# Covering a two-helix surface on a dehydratase-like domain

## The surface and the starting binder

The surface in question is mostly greasy, with a basic rim. Two helices and the loops beside them offer tyrosine, valine, proline and leucine side chains, while arginines line the edges. It belongs to the phosphomevalonate dehydratase small subunit-like domain-containing protein from a Thermoprotei archaeon, and an 80-residue minibinder was modelled against it. Nothing here was measured: the structures were predicted, and the binding verdicts were drawn from the interfaces in those predictions.

Target sequence: MTLVFKARRVFGKDAEGVALISTPLSPLGDIDPESGVVKARDSPAYGERLAGRVLVMRYMKGSTVGTYVLYALGRRGAAPRAIVVERPDPVLVSGCVLGGITLAYGVEQGFFEVVRSGMRIRVSVSTQSVSILDF

Starting binder sequence: MDEDDFEIKLKELENGKELTVTQGDKRTDILLKLEEEEDEETLYKKVTIEKNDKVIAESEIFIIKYDDGSFKIIEKIILN

Modelled complex:
């Protein structure tokens, strides 16, 4: 069964991957920029690798250099395939563009209430939506 | 309904990228500059990111190539 949730905006490329649910992360402090491992001990994503995943969080915590960290993750192949947020910010948007990371923002509340780590997620630019597959 | 969308303009340059991100009347300009030099013994790469004309990050990577095919990588990162 597939659930489809509208997003206010999806940009990047169509993306598919396994969901990784996290509390809001600050790229500089909560992500190892070399390995792409989540370092936030209070996150359910602690110790997980971002590479290839669909990272789900309500928003990204602020950081003046977050754009660089996302760029660096992209260049190293350590970035998530996509990031899904409820609320965006210019640092996140800029970092995703420079890092080649698909970003969906303004996704319907129901998505965040239903999604669980391990679910397969499709992020679609053409339909401006985020889907939970085969759950 | 009152939330503004982001407008994104990306321009590829010979030595980098220009990115403008606009939300309503708030504008953020990002300039990514790339420098690269390579010879038989070394590869040097430098990335500079400017936000609204201020340098926020610099990354330098030096790769030293040895005759036996091994490498040494030295990375220096400065965040502002």
């Amino acid at each position: 069964m597939t659930l489809v949730f509208k997003a206010r905006r999806v940009f990047g490329k169509d993306a598919e991957g396994v969901a990784l649910i996290s509390t809001p992360l600050s790229p500089l402090g909560d992500i190892d920029p070399e390995s792409g491992v989540v370092k936030a001990r209070d996150s359910p994503a602690y110790g997980e690798r971002l590479a290839g995943r669909v990272l789900v969080m309500r928003y990204m915590k602020g950081s003046t250099v977050g754009t660089y960290v996302l760029y660096a993750l992209g260049r190293r192949g350590a970035a998530p395939r996509a990031i899904v947020v409820e609320r965006p910010d210019p640092v996140l948007v800029s970092g995703c563009v420079l890092g080649g990371i698909t970003l969906a923002y303004g996704v319907e509340q129901g998505f965040f209430e239903v999604v669980r780590s391990g679910m397969r997620i499709r992020v679609s630019v053409s339909t401006q939506s985020v889907s939970i597959l085969d759950f | 309904m009152d939330e503004d969308d982001f407008e994104i303009k990306l321009k590829e340059l010979e030595n980098g990228k220009e990115l403008t991100v606009t939300q309503g009347d708030k504008r953020t300009d990002i300039l990514l500059k790339l420098e690269e030099e390579e010879d038989e013994e070394t590869l040097y790469k430098k990335v500079t990111i400017e936000k609204n004309d201020k340098v926020i990050a610099e990354s330098e990577i030096f790769i030293i190539k040895y005759d036996d095919g091994s490498f040494k990588i030295i990375e220096k990162i400065i965040l502002n």

In the starting model, the binder laid a β-sheet over the target. Its Phe6, in an N-terminal loop, sat among the target's Pro88, Asp89, Pro90, Val93 and Tyr105. Binder Ile8 and Leu19 covered the helix carrying Val93, Val97 and Leu98. Strands 4 to 6 lay over the other helix, around Tyr68 and Tyr71, and binder Asp5 and Glu75 formed salt bridges with Arg8 and Arg76. Each trial below altered the best design so far, called the baseline.

## Strand 4 and the acidic contacts

Trial 1 combined p.Thr48Val and p.Ile49Met on strand 4, a pair that likely favored complex formation. Ile49 had rested on the target's Tyr68 and Tyr71; Met49 kept both and added Thr67. Residue 48 had no steady target contact before or after. Methionine's longer, flexible side chain may explain the wider reach, but the pair does not isolate it. Both swaps were carried into the baseline.

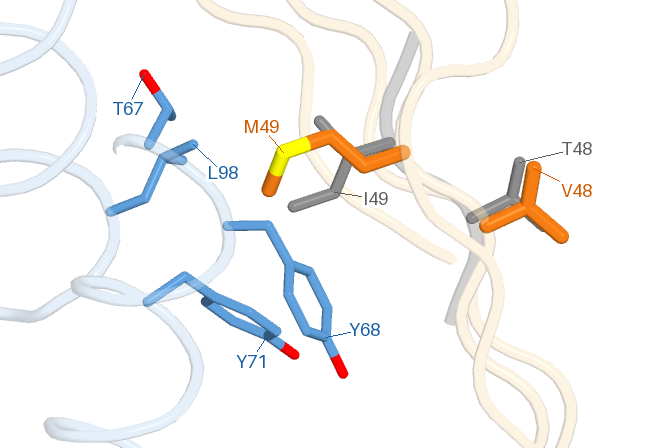
Close-up of p.Ile49Met and p.Thr48Val, with the old side chains in gray, the new ones in orange, and the target's Thr67, Tyr68, Tyr71 and Leu98 in blue. These views use one predicted model apiece and draw its polar contacts as dashes; the text follows the consensus of the predictions, so the two can differ.

Trial 2 paired p.Asp5Glu in the N-terminal loop with p.Glu75Asp on strand 6. For this variant, we'd expect binding to be far weaker than the baseline's. Asp5 had a salt bridge with the target's Arg8, which Glu5 lost. Glu75 had bridged Arg75 and Arg76 and hydrogen-bonded to Tyr68; Asp75 bridged Arg9 instead, in a shifted pose. Charge was conserved at both sites, so side-chain length may be what mattered. The baseline stood.

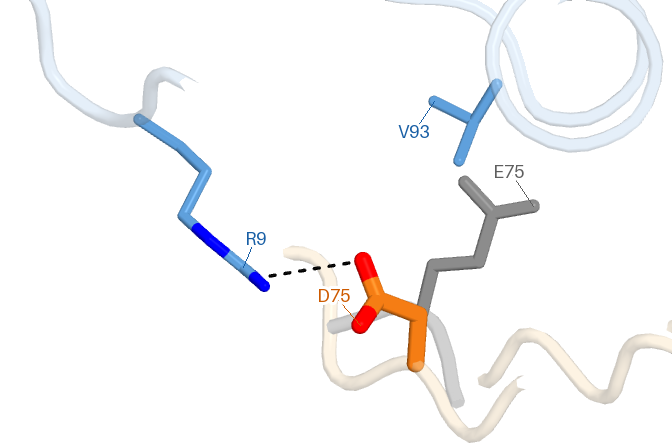
Close-up of p.Glu75Asp, the old binder laid onto the new pose, with the target's Arg9 and Val93.

## The Phe6 pocket and the valine-lined helix

Trial 3 brought together p.Phe6Lys, p.Leu31Pro and p.Leu79Ile. With these in place, predicted binding fell steeply. In the baseline, Phe6 filled its pocket between Pro88 and Tyr105 while its backbone hydrogen-bonded to Arg9 and Tyr105. Leu79 covered the target's Val65 and Tyr68, and Leu31 had no steady contact. The variant gave no trustworthy pose, so its contacts cannot be read. Proline's poor fit within a β-strand is one possible cause. The baseline was kept.

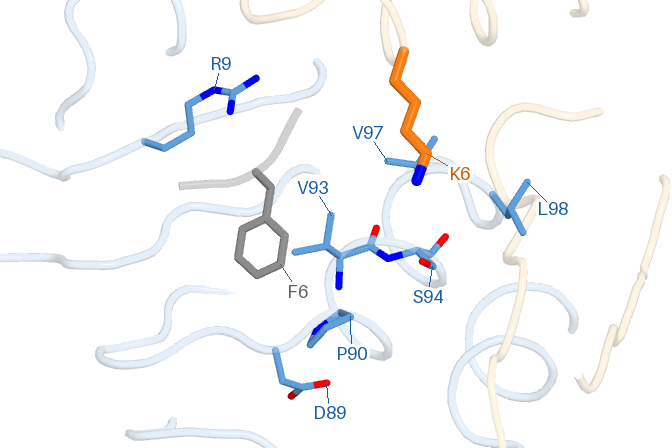
Close-up of p.Phe6Lys, the variant laid onto the earlier design's pose, with the target's Arg9, Asp89, Pro90, Val93, Ser94, Val97 and Leu98.

Trial 4 joined p.Ile8Trp, p.Ile30His and p.Glu75Asp, a set that likely disfavored complex formation, and strongly. Trp8 held on to Ile8's partners, the target's Phe11, Val93 and Val97, and added Arg9. Residue 30 moved from Leu98 to Ser94, and Asp75 lost every steady contact Glu75 had made. The binder also shifted, separating Val47 from Tyr71. Tryptophan's bulk may have forced that movement, though the other swaps could have contributed. Nothing was carried forward.

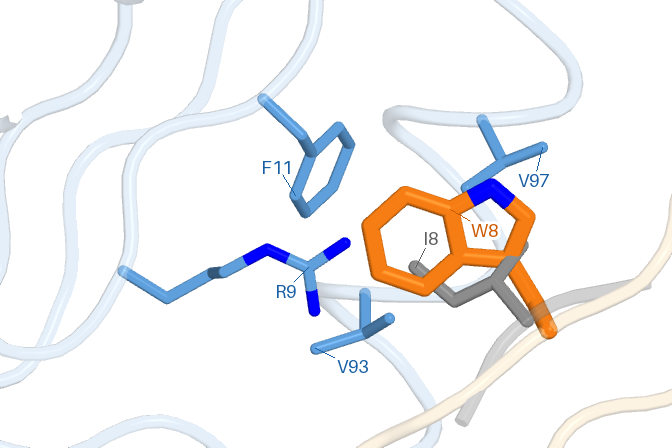
Close-up of p.Ile8Trp, with the target's Arg9, Phe11, Val93 and Val97.

## The edge formed by strands 5 and 6

Trial 5 combined p.Ile61Met, p.Glu75Asp and p.Leu79Ala. For this variant, we'd expect binding to be weaker than the baseline's. Met61 made only glancing contact with the target's Arg75, which Ile61 had covered. Asp75 kept the salt bridge with Arg76 but lost those with Arg75 and Tyr68, and lay near the target's like-charged Glu34. Ala79 lost Tyr68 and only grazed Val65, as might be expected of so small a side chain. The baseline remained unchanged.

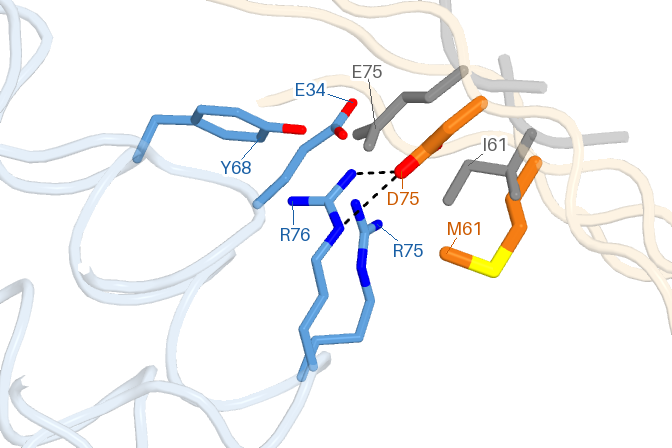
Close-up of p.Glu75Asp and p.Ile61Met, with the target's Glu34, Tyr68, Arg75 and Arg76.

Trial 6 paired p.Lys45Ala with p.Ile77Thr. With both in place, predicted binding fell sharply. Ile77 had covered the target's Tyr68, whereas Thr77 made no steady contact; residue 45 had none in either version. The pose shifted too: Phe6 lost its backbone hydrogen bond to Tyr105, and Val47 moved off Tyr71. The contacts do not show which swap caused the shift. The baseline stood again.

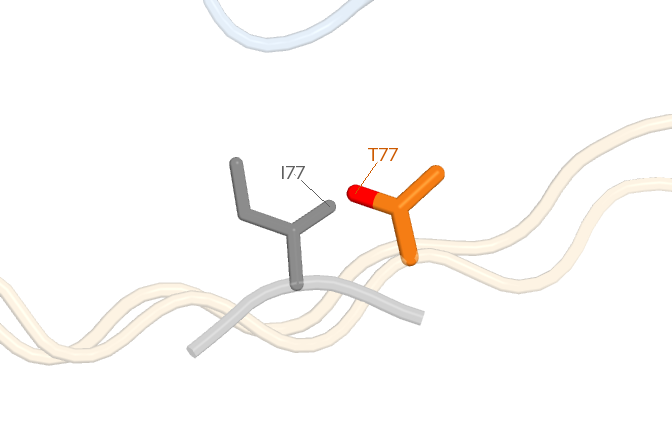
Close-up of p.Ile77Thr, the old binder laid onto the new pose, with no target residue close enough to be drawn.

Trial 7 combined p.Thr28Ile, p.Ser59His and p.Phe71Glu, a set that likely favored complex formation. Thr28 had only brushed the target's Pro90, while Ile28 covered Pro90 and Val91. His59 kept Ser59's hydrogen bond to Tyr68 and also lay against that ring. Residue 71 had no steady contact either way. There were losses, including a salt bridge between Glu75 and Arg75. Isoleucine's greasy side chain plausibly suited Pro90 and Val91 better than threonine's, but credit belongs to the set. All three swaps joined the baseline.

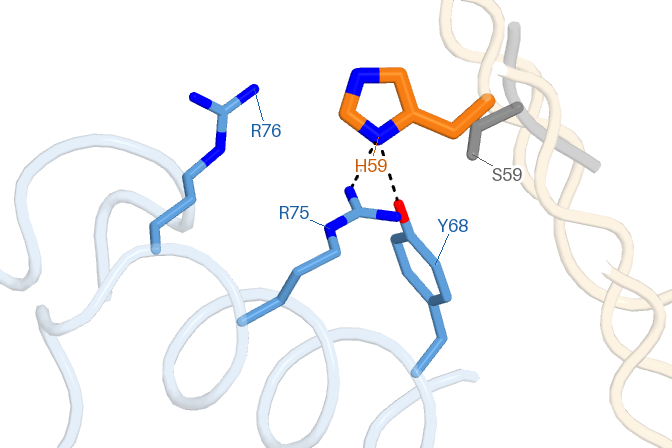
Close-up of p.Ser59His, with the target's Tyr68, Arg75 and Arg76.

## From the Phe6 pocket to the central strands

Trial 8 paired p.Phe6Ala with p.Met49Ser. For this variant, we'd expect binding to be weaker than the baseline's. Ala6 retained the backbone hydrogen bond to Arg9 and regained one to Tyr105, but of the side-chain contacts only Val93 remained. Ser49 gave up Thr67, Tyr68 and Tyr71 for a hydrogen bond to the backbone of Thr64. Both swaps removed bulk from greasy contacts, a likely reason for the loss. Phe6 and Met49 stayed in the baseline.

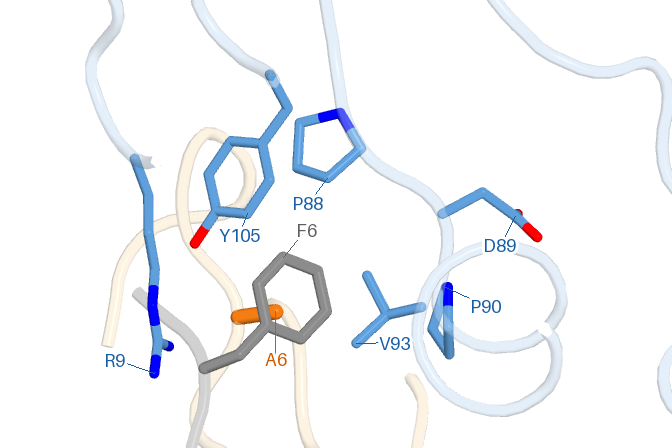
Close-up of p.Phe6Ala, with the target's Arg9, Pro88, Asp89, Pro90, Val93 and Tyr105.

Trial 9 made two conservative changes, p.Ile8Leu and p.Ile56Leu. With them in place, predicted binding dropped by a large margin. Ile8 had covered the target's Phe11, Val93 and Val97, and Ile56 had covered Val65. No dependable pose emerged for the variant, so the contacts offer no explanation for so large an effect from such mild chemistry. The baseline kept both isoleucines.

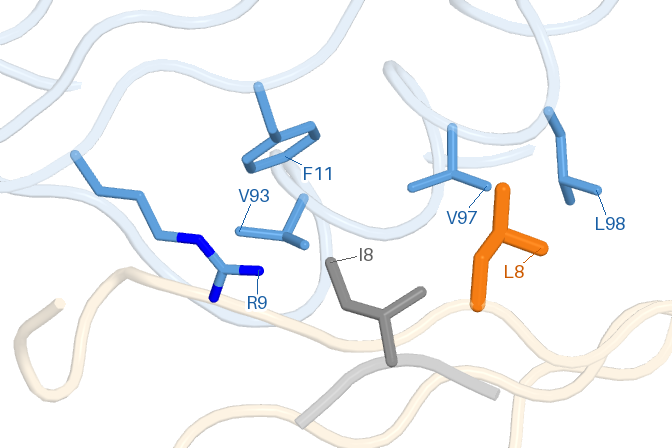
Close-up of p.Ile8Leu, the variant laid onto the earlier design's pose, with the target's Arg9, Phe11, Val93, Val97 and Leu98.

Trial 10 combined p.Ile28Leu, p.Leu32Pro and p.Asp53Gly, a set that likely disfavored complex formation by a wide margin. Leu28 still covered the target's Pro90 and Val91. Pro32 lost the contact with Tyr71 that Leu32 had made, and residue 53 touched nothing steadily in either version. The pose shifted, and Phe6 lost its backbone hydrogen bond to Arg9. Proline disrupting strand 3 would fit this pattern, though the trial does not isolate it. The baseline did not change.

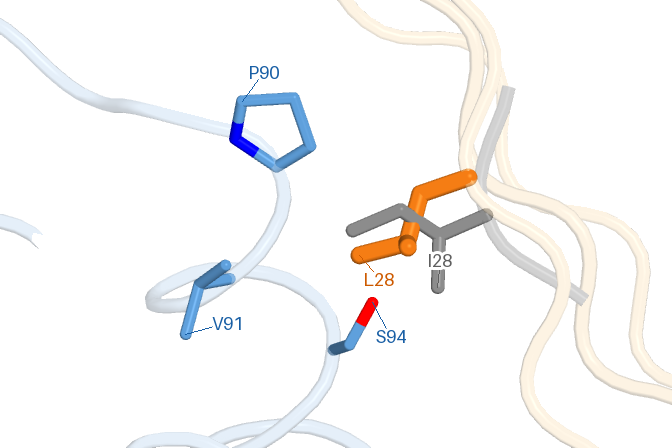
Close-up of p.Ile28Leu, with the target's Pro90, Val91 and Ser94.

## Charge and polarity across the sheet

Trial 11 joined p.Glu36Lys, p.Val47Glu and p.Glu58Lys. For this variant, we'd expect binding to be far weaker than the baseline's. Val47 had covered the target's Tyr71; Glu47 merely grazed Val91. Residues 36 and 58 had no steady contacts before or after. In the shifted pose, binder Glu41 took up Tyr71 and Arg75, while Met49 lost Thr67, Tyr68 and Tyr71. Two added lysines facing an arginine-rich target may have hurt, but the trio leaves the cause open. All three swaps were dropped.

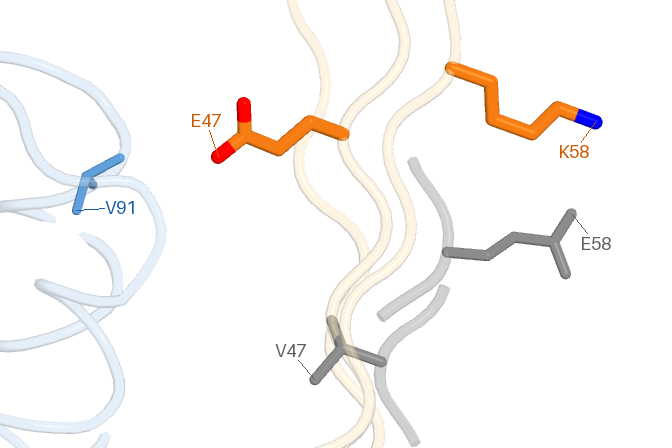
Close-up of p.Val47Glu and p.Glu58Lys, the old binder laid onto the new pose, with the target's Val91.

Trial 12 combined p.Leu19Phe, p.Ile30Gln and p.His59Leu. With these in place, predicted binding fell far below the baseline's. Leu19 had covered the target's Ser94, Val97 and Leu98, Ile30 had covered Thr67 and Leu98, and His59 had both hydrogen-bonded to Tyr68 and lain against it. The variant's pose was too uncertain to interpret. Glutamine's polarity beside Leu98 is one possible problem among several. The baseline was retained.

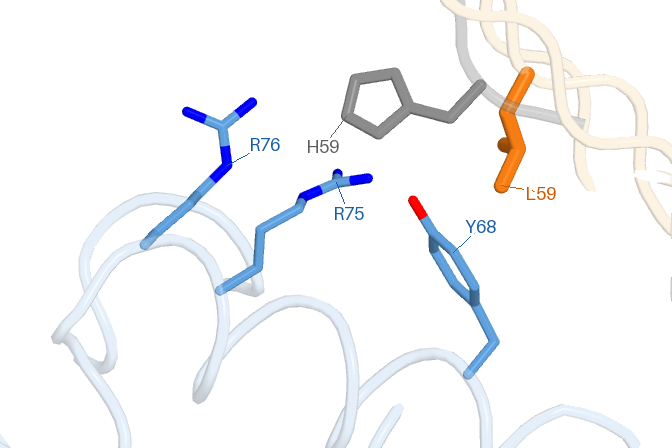
Close-up of p.His59Leu, the variant laid onto the earlier design's pose, with the target's Tyr68, Arg75 and Arg76.

Trial 13 paired p.Asp4Gly with p.Glu75Asp, a combination that likely left complex formation about where it was. Residue 4 only grazed the target's Arg8 in both versions. Asp75 lost the salt bridge with Arg76 and stayed near the like-charged Glu34, while Ile77 gained contact with Tyr68. That gain may have offset the lost bridge. With no clear advantage, neither swap was adopted.

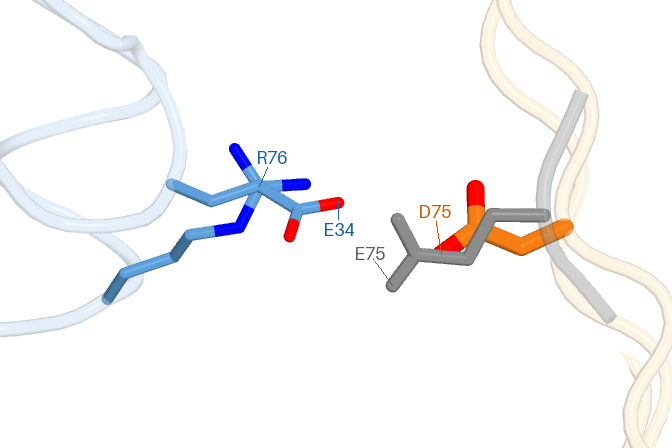
Close-up of p.Glu75Asp, with the target's Glu34 and Arg76.

Trial 14 combined p.Lys51Leu and p.His59Ser. For this variant, we'd expect binding to be about on par with the baseline's. Lys51 had brushed the target's Thr64 and Val91, whereas Leu51 settled on Thr64. Ser59 kept the hydrogen bond to Tyr68 but lost histidine's contact with the ring. Glu75 also regained a salt bridge with Arg75. These modest gains and losses may have cancelled out. The baseline kept Lys51 and His59.

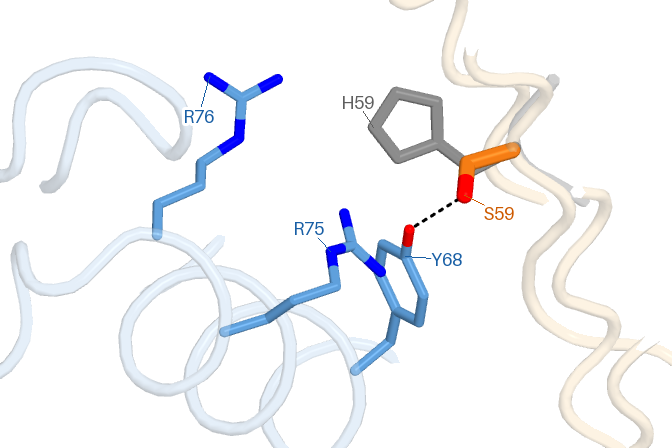
Close-up of p.His59Ser, with the target's Tyr68, Arg75 and Arg76.

## The N-terminal loop, strand 1 and residue 47

Trial 15 paired p.Asp4Asn with p.Ile8Ala. With both in place, predicted binding fell heavily. Ala8 reached none of Ile8's partners, the target's Phe11, Val93 and Val97, and Asn4 lost even the slight touch on Arg8. The binder adopted a different pose altogether. Alanine is probably too small to hold the valine-lined helix, although the two swaps were not separated. The baseline stayed put.

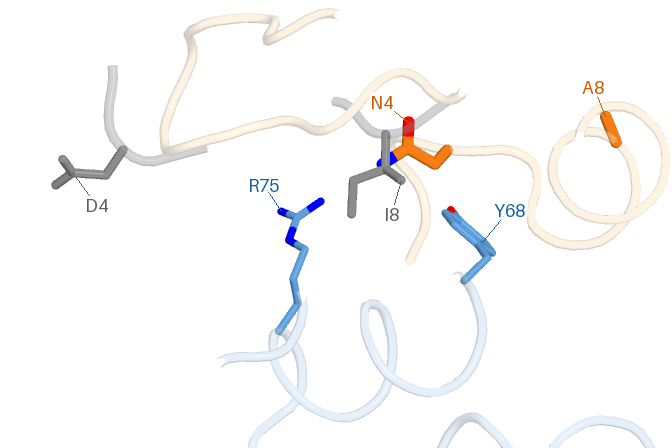
Close-up of p.Ile8Ala and p.Asp4Asn, the old binder laid onto the new pose, with the target's Tyr68 and Arg75.

Trial 16 combined p.Phe6Met, p.Leu19Phe and p.Val47Ala, a set that likely disfavored complex formation. Met6 left the pocket and its hydrogen bond to Arg9, ending up against the target's Arg75 and Arg76. Phe19 lay on Tyr71 and Leu98, no longer on Ser94 or Val97, and Ala47 exchanged Tyr71 for Pro90. Here too the whole pose differed. Methionine is greasy but lacks phenylalanine's flat ring, which may be part of the reason. The baseline was left alone.

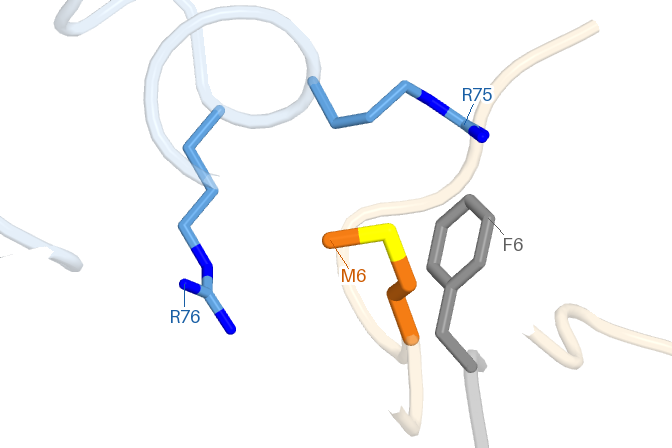
Close-up of p.Phe6Met, the old binder laid onto the new pose, with the target's Arg75 and Arg76.

Trial 17 brought together p.Asp4Tyr, p.Val47Glu and p.Ile77Thr. For this variant, we'd expect binding to be stronger than the baseline's. Tyr4 covered the target's Arg8, Pro88, Tyr105 and Gly106, and its backbone hydrogen-bonded to Tyr105. Glu47 formed a salt bridge with Arg75 and a hydrogen bond to Tyr71. Thr77 just grazed Tyr68, where Ile77 had made no steady contact. The new aromatic surface and the paired charge are plausible contributors, but neither was isolated. All three swaps entered the baseline.

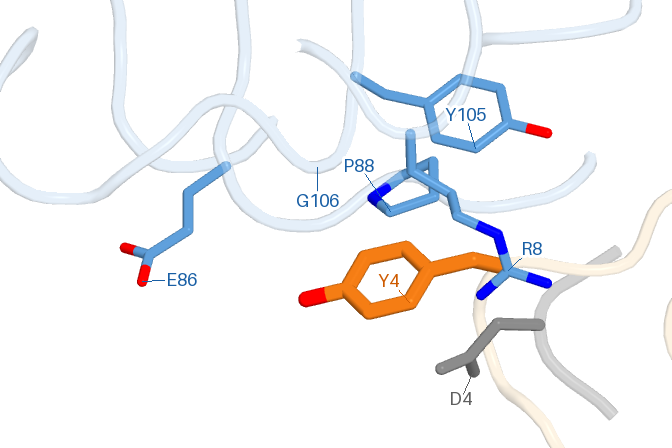
Close-up of p.Asp4Tyr, with the target's Arg8, Glu86, Pro88, Tyr105 and Gly106.

Trial 18 joined p.Ile8Gln, p.Leu19Arg and p.Glu47Gln. With these in place, predicted binding fell dramatically. Gln8 had no steady contact, and Arg19 barely met the target's Thr64 after leaving Ser94, Val97 and Leu98. Gln47 hydrogen-bonded to Thr67 and Ser94 in a different pose, without the salt bridge to Arg75. Polar and charged side chains probably suit the valine-lined helix poorly. The baseline was not replaced.

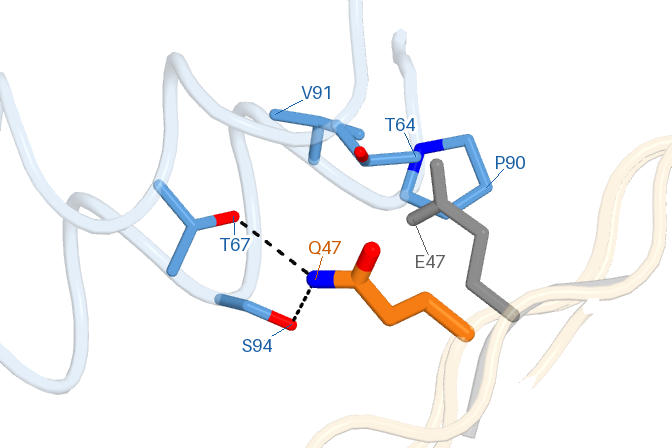
Close-up of p.Glu47Gln, the old binder laid onto the new pose, with the target's Thr64, Thr67, Pro90, Val91 and Ser94.

## The complete interface

The best design overall was the one from trial 17, with predicted binding far stronger than the starting binder's. It carried p.Asp4Tyr, p.Thr28Ile, p.Val47Glu, p.Thr48Val, p.Ile49Met, p.Ser59His, p.Phe71Glu and p.Ile77Thr.

Final binder sequence: MDEYDFEIKLKELENGKELTVTQGDKRIDILLKLEEEEDEETLYKKEVMEKNDKVIAEHEIFIIKYDDGSEKIIEKTILN

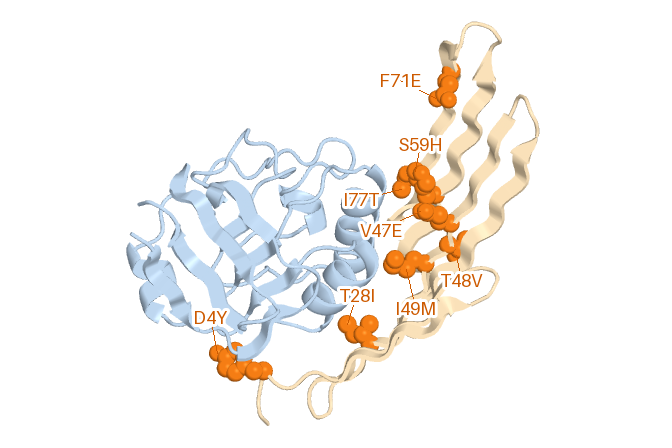
The whole final complex, with the target in pale blue, the binder in pale orange, and the side chains that differ from the start as orange spheres.

## What this surface wants from a binder

The predictions favor a greasy core with charge at its rim. Binder position 6 wants phenylalanine for the pocket between the target's Pro88 and Tyr105; lysine, alanine and methionine all appeared in weaker variants. Position 8 wants isoleucine against Phe11, Val93 and Val97, since every set with tryptophan, leucine, alanine or glutamine there fell far behind. Leucine at 19 and isoleucine at 30 also look worth keeping. All these replacements came with other swaps, so the evidence is consistent rather than clean.

Around that core, isoleucine at 28 suits Pro90 and Val91, and methionine at 49 suits Thr67, Tyr68 and Tyr71. Tyrosine at 4 extends the cover over Arg8 and Tyr105.

At the rim, the target's arginines call for acids that reach them. Asp5 meets Arg8, and Glu75 meets Arg76. Shortening Glu75 to aspartate never helped, though once it cost little. Glutamate at 47 depends on its setting: it accompanied a loss when it missed Arg75 and a gain when it met it.

The predictions advise against proline in strand 3, polar or undersized side chains facing the valine-lined helix, and extra lysines near the basic rim, with the last resting on a single mixed trial. Position 59 is more forgiving, as serine and histidine fared about equally beside Tyr68.